Mutating a nanobody against ResA

The target was the thiol-disulfide oxidoreductase ResA from Paenibacillus: MSPIIPRRSKLIWLFGGLLAAALTYTLLTTSLTKPNHMIRNGSLAPDIQVTTLEGTSIKLSDYRGKGVLLNFWGSWCGPCVNEMPKLKEAYESGIAGVEVLAVNVGESKGTILEFAQKHKLTFPILTDPAGEAAEAYRVNGLPATFVVDAEGQVKQVVPGELTSTEQIKALLNSVQPDASS

The starting binder was a 124-residue nanobody: EVQLVESGGGLVQPGGSLRLSCAASGFDFEDYIMSWVRQAPGKGLEWIGRIFGYGITNYNPSLESLVTISRDNSKNTLYLQMNSLRAEDTATYYCARVVLPGSNPYSLDYMDVWGQGTTVTVSS

In silico complex, binder last:
């Protein structure tokens, strides 16, 4: 029995098969990984977990049934500071069925508390010290604002400074749920 | 068991002052926003205001000149100071724990635990 087995061709096929499987796996995992895009109008808002300044954990999904203006900011950010009085005024106007959630990105509780007290911020302040909520929203710069409806869909994205109380009220009104619901 | 117990209600003359207390137990009081709400006879619930764990307050604009909310986290106690009381301030006064930060000053949403209330009567 004189077996002439082309070992090199079998090894080439095996090696080629493993390489093809590795390439297929890489292509599939790359294709299944979403591109790094800004959150768009109509997207489902990422469900984030953030911590209140007092230390209580909350999720964005806890606010289903309400419109939400989700604002990412930092105390060092001049445009963020400029919009705070306008955000406060719009919040204090009392538009029914909407919430303002101001998420501080990457700062310590002590820094945020000092800023909130100095500027008498009366809207809810949330913390994102590791930047995970900002990352989930693909925030590239501050401030960034996401307007989320009662079903959890992003209706508007506003990169950069909110420039007037009227603009902010219009954003809140755009996600106000029906009075009958 | 989470409990809130109001006290300090009673009869007061018009123009008088009254301080209500709310004793909290069964939870980490300093971690929660606390709120005051009132209900006049035959009327709906009216939000008075809230106080953050760190002491910042929001008030119903129609009541802001009449009320002051404070808290003593070392005593697990919430307070409502009322001044220049009028007959229309006759109501049952409730304290409530806020489980989610709500931003609407008229909203009663996100209040999970309420006290039994204390009655204030303003009458000459």
């Amino acid at each position: 029995m004189s077996p002439i087995i082309p070992r090199r061709s079998k090894l080439i096929w095996l090696f080629g098969g493993l390489l093809a499987a590795a390439l297929t796996y890489t292509l599939l995992t790359t294709s299944l990984t979403k591109p790094n895009h800004m959150i768009r109008n109509g997207s489902l808002a990422p469900d984030i977990q953030v911590t209140t300044l007092e230390g209580t954990s909350i999720k964005l999904s806890d606010y289903r049934g309400k419109g939400v203006l989700l604002n990412f900011w930092g105390s060092w950010c001049g445009p963020c500071v400029n919009e705070m009085p306008k955000l406060k005024e719009a919040y204090e106007s009392g538009i029914a069925g909407v919430e303002v959630l101001a998420v501080n990105v990457g700062e310590s509780k002590g820094t945020i508390l000092e800023f909130a007290q100095k500027h008498k911020l009366t809207f809810p302040i949330l913390t994102d010290p590791a930047g995970e909520a900002a990352e989930a929203y693909r925030v590239n710069g501050l401030p960034a604002t996401f307007v989320v409806d009662a079903e959890g869909q992003v209706k508007q994205v506003v990169p950069g400074e909110l420039t007037s109380t009227e603009q902010i009220k219009a954003l809140l009104n755009s996600v106000q749920p029906d009075a009958s619901s | 068991e989470v409990q809130l117990v109001e006290s300090g209600g009673g009869l007061v003359q018009p123009g008088g002052s009254l301080r209500l207390s709310c004793a909290a137990s069964g939870f980490d009081f300093e971690d929660y926003i606390m709120s005051w709400v009132r209900q006049a006879p035959g009327k709906g619930l009216e939000w008075i205001g809230r106080i953050f764990g760190y002491g910042i307050t929001n008030y119903n604009p129609s009541l802001e000149s009449l009320v002051t909310i404070s808290r003593d986290n070392s005593k697990n106690t919430l307070y409502l100071q009322m001044n220049s009381l009028r007959a229309e301030d006759t109501a049952t006064y409730y304290c409530a724990r806020v489980v989610l930060p709500g931003s609407n000053p008229y909203s009663l949403d996100y209040m999970d635990v309420w006290g039994q209330g204390t009655t204030v009567t303003v009458s000459s």

The site on ResA combined hydrophobic residues such as Ile58, Leu113 and Pro124 with two tyrosines, Tyr63 and Tyr91, and the charges of Glu54, Lys66 and Glu99. The nanobody met it mainly through its CDR2 and CDR3 loops. Numbering is sequential along each chain and follows no antibody scheme.

All structures were computer models, and the effects on binding were predicted from them without any measurement. A script chose the mutations, making each variant from the best design so far, called the working design.

1. P101L and G102K changed neighbors in CDR3. Pro101 had nestled against the target's Thr52, Ile58 and Pro124, its backbone hydrogen-bonded to Tyr63, while Gly102 only grazed the surface. Predicted affinity fell sharply. The variant could not be placed reliably on ResA, perhaps because this part of the loop had little room for larger side chains.

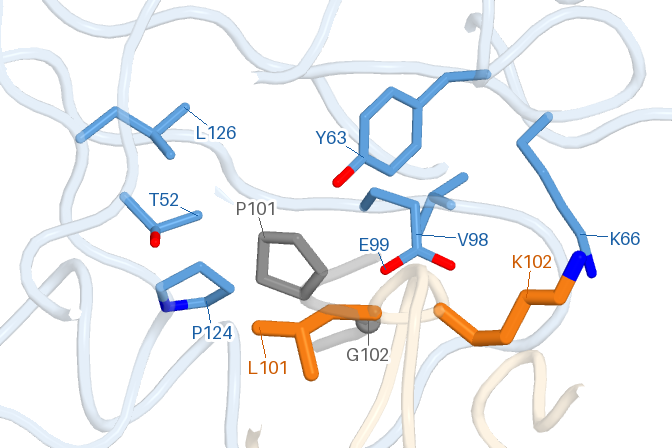
P101L and G102K overlaid on the earlier pose near target Thr52, Tyr63, Glu99 and Pro124, with old side chains gray, new ones orange and target residues blue. Here and below, any dashes link polar atoms that lie close in one sampled model; only those that persist from model to model count as bonds in the text.

2. P101A and S103A removed the same proline ring and trimmed Ser103, whose backbone hydrogen-bonded to the target's Tyr91 and Glu99. The pair scored far below the working design, with no dependable binding geometry. Both replacements were small, suggesting that the proline's packing or stiffness mattered, though the serine change may have contributed.

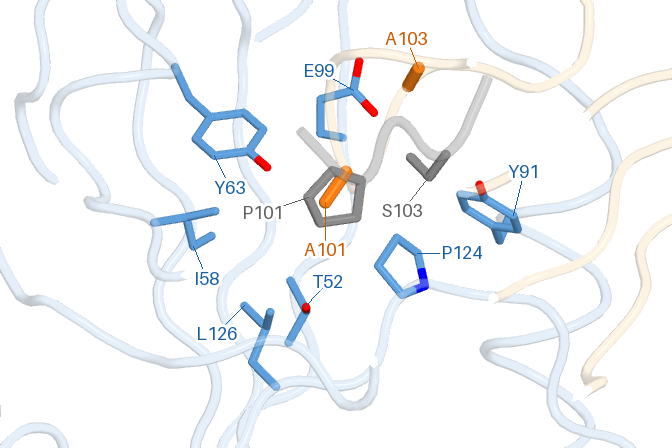
P101A and S103A beside target Ile58, Tyr63, Tyr91 and Glu99.

3. R50S came with P101N. Arg50, in CDR2, had hydrogen-bonded to ResA's Tyr91 and the backbone of Thr122, while Pro101 covered Ile58 and Pro124. These mutations were predicted to diminish binding greatly. The modelled complex was uncertain, but serine probably lacked arginine's reach, and polar asparagine seemed a poor match for a hydrophobic patch.

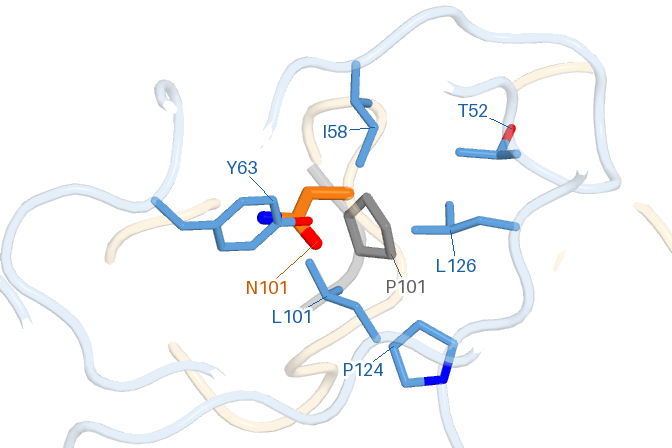
P101N overlaid on the earlier pose among target Thr52, Ile58, Tyr63 and Pro124.

4. G53N and S103R altered two residues that hydrogen-bonded through their backbones, CDR2's Gly53 to target Glu54 and Ser103 to target Tyr91 and Glu99. Predicted affinity dropped steeply, and no convincing complex emerged. Losing glycine's flexibility or adding arginine's bulk could have displaced either loop.

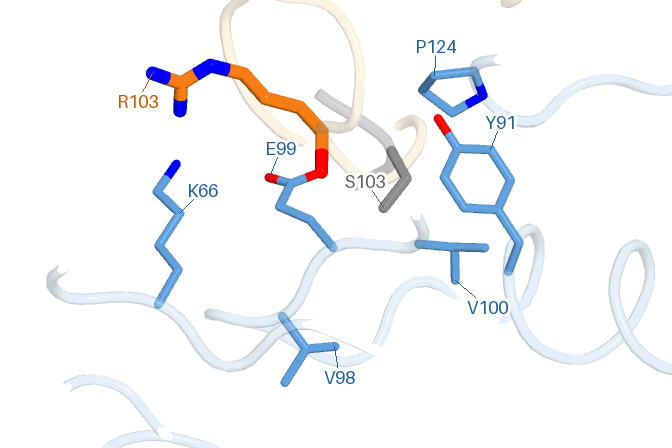
S103R near target Lys66, Tyr91 and Glu99.

5. S103F and P105M put larger hydrophobic side chains in CDR3. Ser103 had bonded to ResA's Tyr91 and Glu99, and Pro105 had brushed Tyr91, Glu92 and Gly94. The variant scored below the working design. Phe103 kept the backbone bonds and added packing against target Tyr91, Glu99 and Val100, while Met105 made little contact. However, the binder's Asn104 lost its hydrogen bond to the backbone of target Ile95, which may have outweighed the gain.

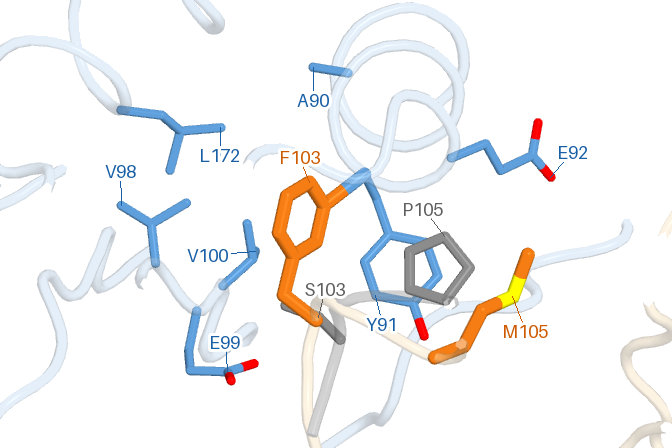
S103F and P105M with target Tyr91, Glu92, Glu99 and Val100.

6. P101Y and Y110W changed two CDR3 residues flanking the target's Tyr63. Pro101 had hydrogen-bonded to it through the backbone, and Tyr110 had leaned on it and on Lys66. A large loss of binding was predicted. Without a trustworthy model of the complex, crowding by either larger ring was only a plausible explanation.

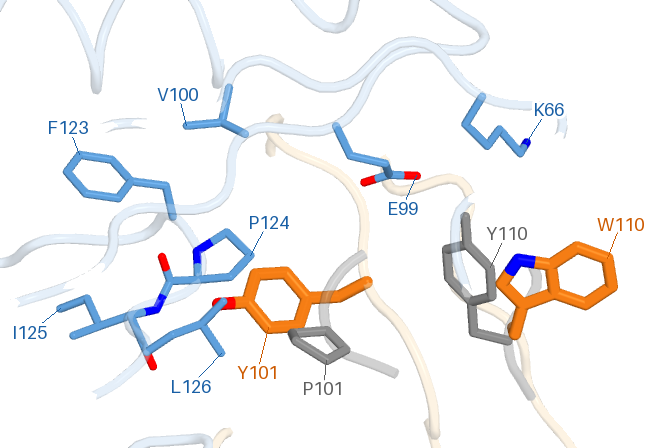
P101Y and Y110W overlaid on the earlier pose near target Lys66, Glu99, Pro124 and Leu126.

7. Y54V was paired with P101Y. Tyr54, in CDR2, had rested on ResA's Leu53, Glu54 and Leu113, and Pro101 on the patch around Ile58. This variant scored far below the working design, and its position on the target was unresolved. Every replacement of Pro101 had ended this way, pointing to a need for proline, although none was tested alone.

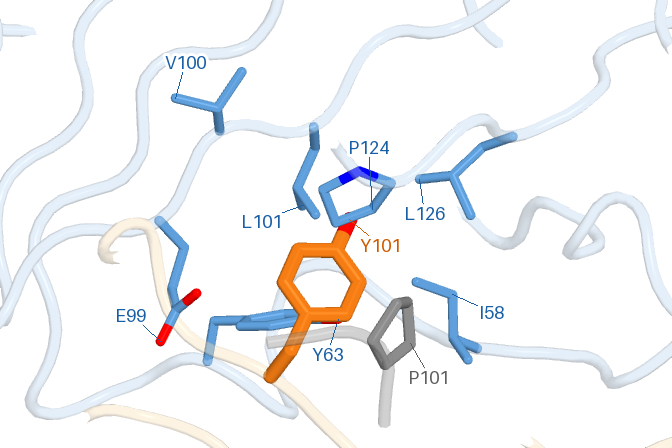
P101Y overlaid on the earlier pose beside target Ile58, Tyr63, Pro124 and Leu126.

8. N58A and S103P replaced two polar residues. Asn58, in CDR2, had touched target Thr122 and hydrogen-bonded to its backbone, while Ser103 bonded to target Tyr91 and Glu99. Predicted affinity rose, and both mutations entered the working design. Ala58 kept only the packing, and Pro103 only the bond to Tyr91. The binder's Pro105 also settled against target Glu92, while its Tyr110 left Lys66. Proline may have stiffened CDR3 in a useful shape, but its effect could not be separated from that of N58A.

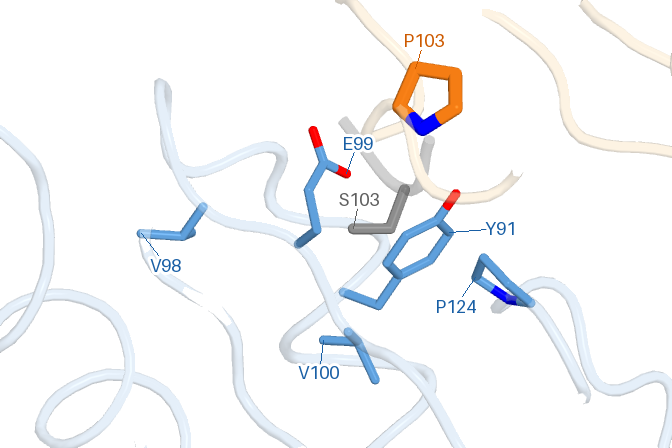
S103P next to target Tyr91, Val98 and Glu99.

9. D31E and N104P came next. Asp31, in CDR1, had a backbone hydrogen bond to target Thr56. Asn104 lay against ResA's Gly94, bonded to the backbone of Ile95, and used its own backbone to bond to Glu99. The mutations were predicted to diminish binding severely. Glu31 kept its bond, but Pro104 merely skimmed the target. Proline has neither a side-chain amide nor a backbone NH, so the missing bonds were the likely cause.

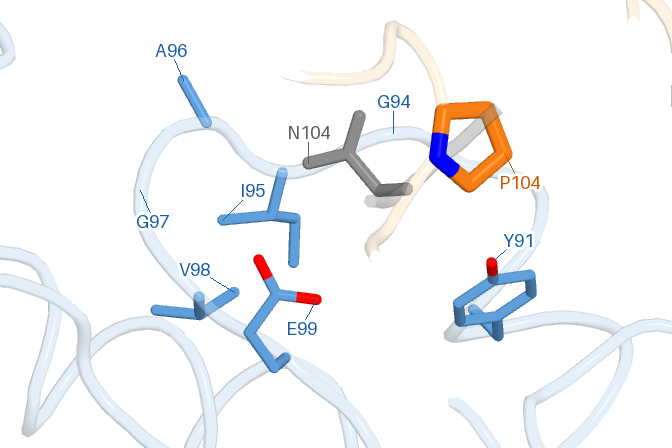
N104P alongside target Gly94, Ile95 and Glu99.

10. D31E and I33Q both lay in CDR1, where Asp31 bonded to target Thr56 and Ile33 scarcely reached target Glu54. Predicted affinity fell. Both positions kept their contacts, while the binder's Ile56 slipped off target Thr122 and its Asp109 no longer sat near the like charge of target Glu99. These mixed changes did not clearly explain the result.

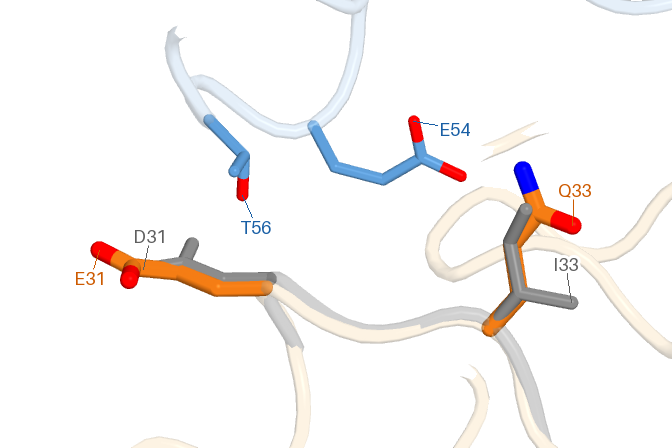
D31E and I33Q facing target Glu54 and Thr56.

11. D31H and Y54F replaced the acidic residue bonded to ResA's Thr56 and removed the hydroxyl from the ring lying on its Leu53, Glu54 and Leu113. The result scored far below the working design. No reliable arrangement was found, leaving it unclear whether the histidine, the missing hydroxyl or both were responsible.

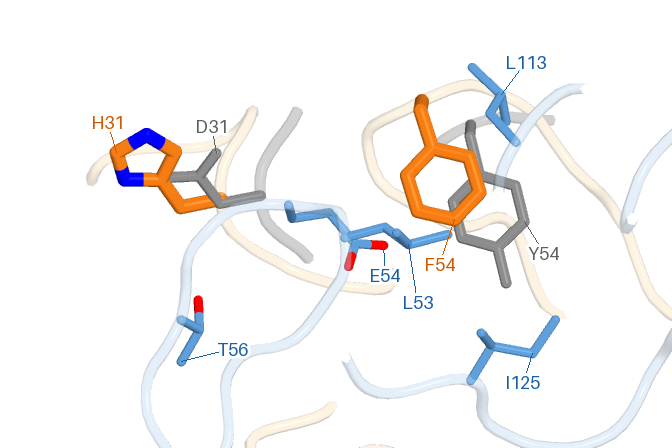
Y54F and D31H with target Leu53, Glu54, Thr56 and Leu113.

12. I33Q was combined with Y106G. Ile33 had lightly touched target Glu54, and CDR3's Tyr106 had lain against target Gly94. The pair was predicted to boost binding and was carried forward. Gln33 remained peripheral and Gly106 made no lasting contact, but the binder's Pro101 now reached target Leu126 too. Glycine may have let CDR3 seat more closely, though neither mutation was isolated.

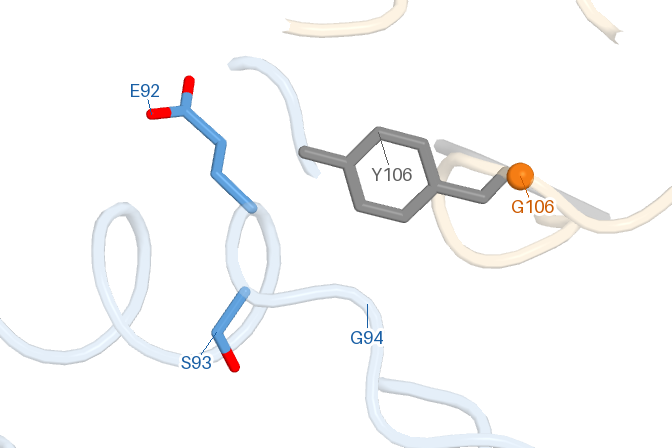
Y106G near target Glu92, Ser93 and Gly94.

13. N104I and Y110D both altered CDR3. Asn104 by now touched ResA's Tyr91 and hydrogen-bonded to Ile95, Val98 and Glu99, while Tyr110 lay against Tyr63 and Glu99 and bonded to the latter. Predicted affinity plunged. Ile104 contacted target Tyr91 and Ala96 but made no hydrogen bonds. Asp110 took over the salt bridge to target Lys66 from the binder's Asp109 and sat near negatively charged Glu99. Lost bonds, repulsion and reduced packing on target Ile58 and Leu126 could all have contributed.

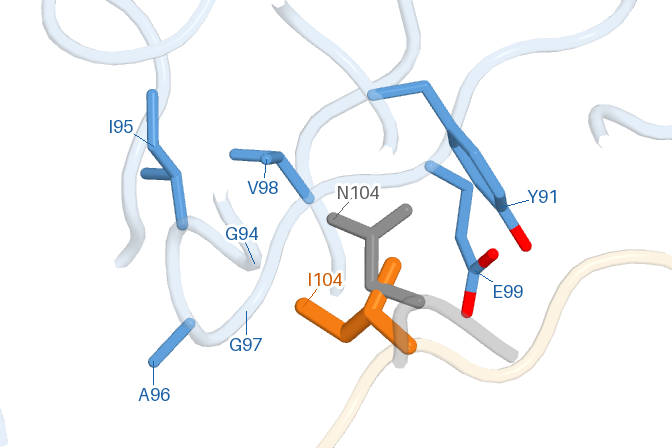
N104I among target Tyr91, Ile95, Ala96 and Val98.

14. V99I and Y110N changed the binder's Val99, a CDR3 residue with no consistent target contact, and Tyr110, which covered target Tyr63 and Glu99. The variant scored below the working design. Ile99 stayed out of the interface, Asn110 hydrogen-bonded to target Lys66, and Pro101 lost touch with target Leu126. The new bond apparently did not make up for the aromatic ring.

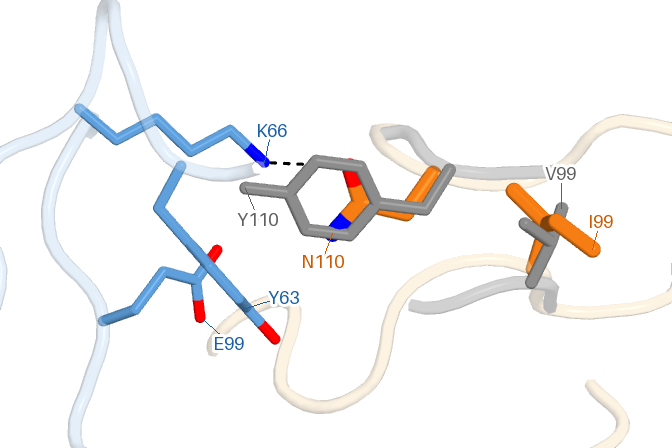
Y110N and V99I with target Tyr63, Lys66 and Glu99.

15. R50Y and I56D were both in CDR2. Arg50 had bonded to ResA's Tyr91 and Thr122, and Ile56 had sat against Ala116, Gln117 and Thr122. Predicted affinity fell a long way. Tyr50 preserved both bonds and Ala58 gained contact with target Thr122, but Asp56 hardly met the surface, and the binder's Phe52 came away from target Phe123 and Pro124. Trading hydrophobic packing for a charge at position 56 seemed the likelier cause, though Tyr50 could have shared the blame.

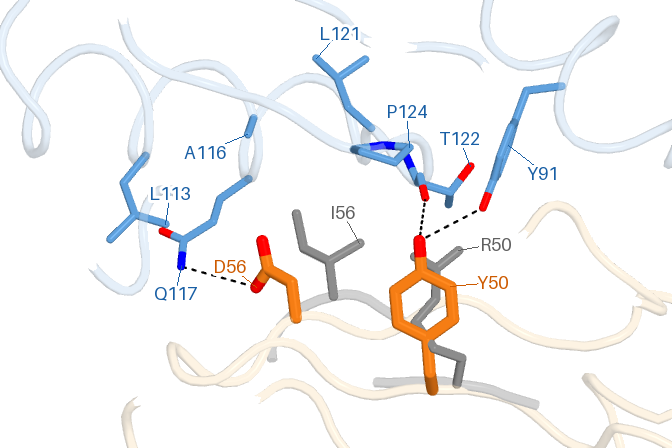
I56D and R50Y beside target Tyr91, Ala116, Gln117 and Thr122.

16. D31E and Y110A lengthened the residue bonded to target Thr56 and removed the ring covering target Tyr63 and Glu99. Together they were predicted to diminish binding greatly. Glu31 retained its backbone bond, but Ala110 had no stable contact, and the binder's Phe52, Leu100 and Pro101 each lost some packing. Tyr110 may therefore have helped brace the wider interface.

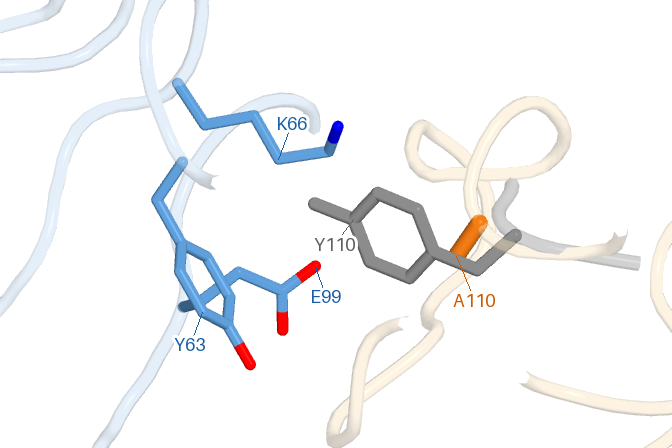
Y110A opposite target Tyr63, Lys66 and Glu99.

The best design was variant 12, carrying I33Q, N58A, S103P and Y106G. Its interface was modelled with confidence, and its predicted binding was far better than that of the starting nanobody.

Its sequence was: EVQLVESGGGLVQPGGSLRLSCAASGFDFEDYQMSWVRQAPGKGLEWIGRIFGYGITAYNPSLESLVTISRDNSKNTLYLQMNSLRAEDTATYYCARVVLPGPNPGSLDYMDVWGQGTTVTVSS

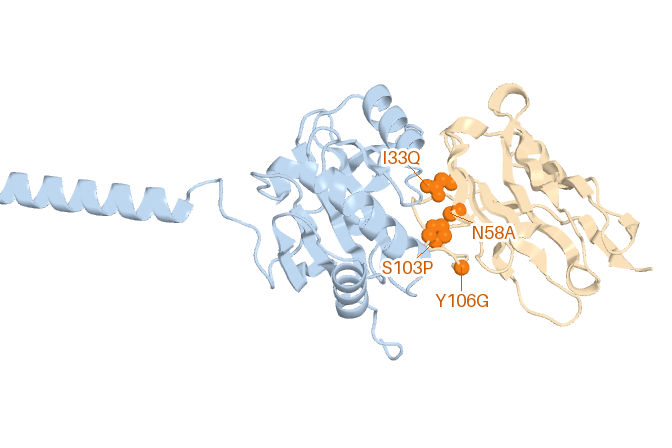
The final complex, with ResA pale blue, the nanobody pale orange and side chains that differ from the start as orange spheres.

Because mutations always came in pairs, what ResA wants at any single position remains an inference. In CDR3, the predictions favored Leu100 and a compact Pro101 over the patch around target Ile58 and Tyr63. They also favored Asn104 for hydrogen bonds to the target's backbone at Ile95 and Val98, and Tyr110 for packing and bonding beside target Tyr63 and Glu99. The binder's Asp109, never mutated, supplied a salt bridge to target Lys66.

In CDR2, the favored interface kept aromatic or hydrophobic side chains at Phe52, Tyr54 and Ile56, with Arg50 bridging target Tyr91 and Thr122. The binder's Gly53 and CDR1's Asp31 added backbone bonds, and every variant that changed either scored lower.

The predicted gains left all of these residues in place, pairing proline at binder position 103 with alanine at 58, and glycine at 106 with glutamine at 33. The predictions argued against replacing Pro101 or Tyr110, giving up the hydrogen bonds of Asn104, adding a bulky side chain at 103, or putting a negative charge at 56.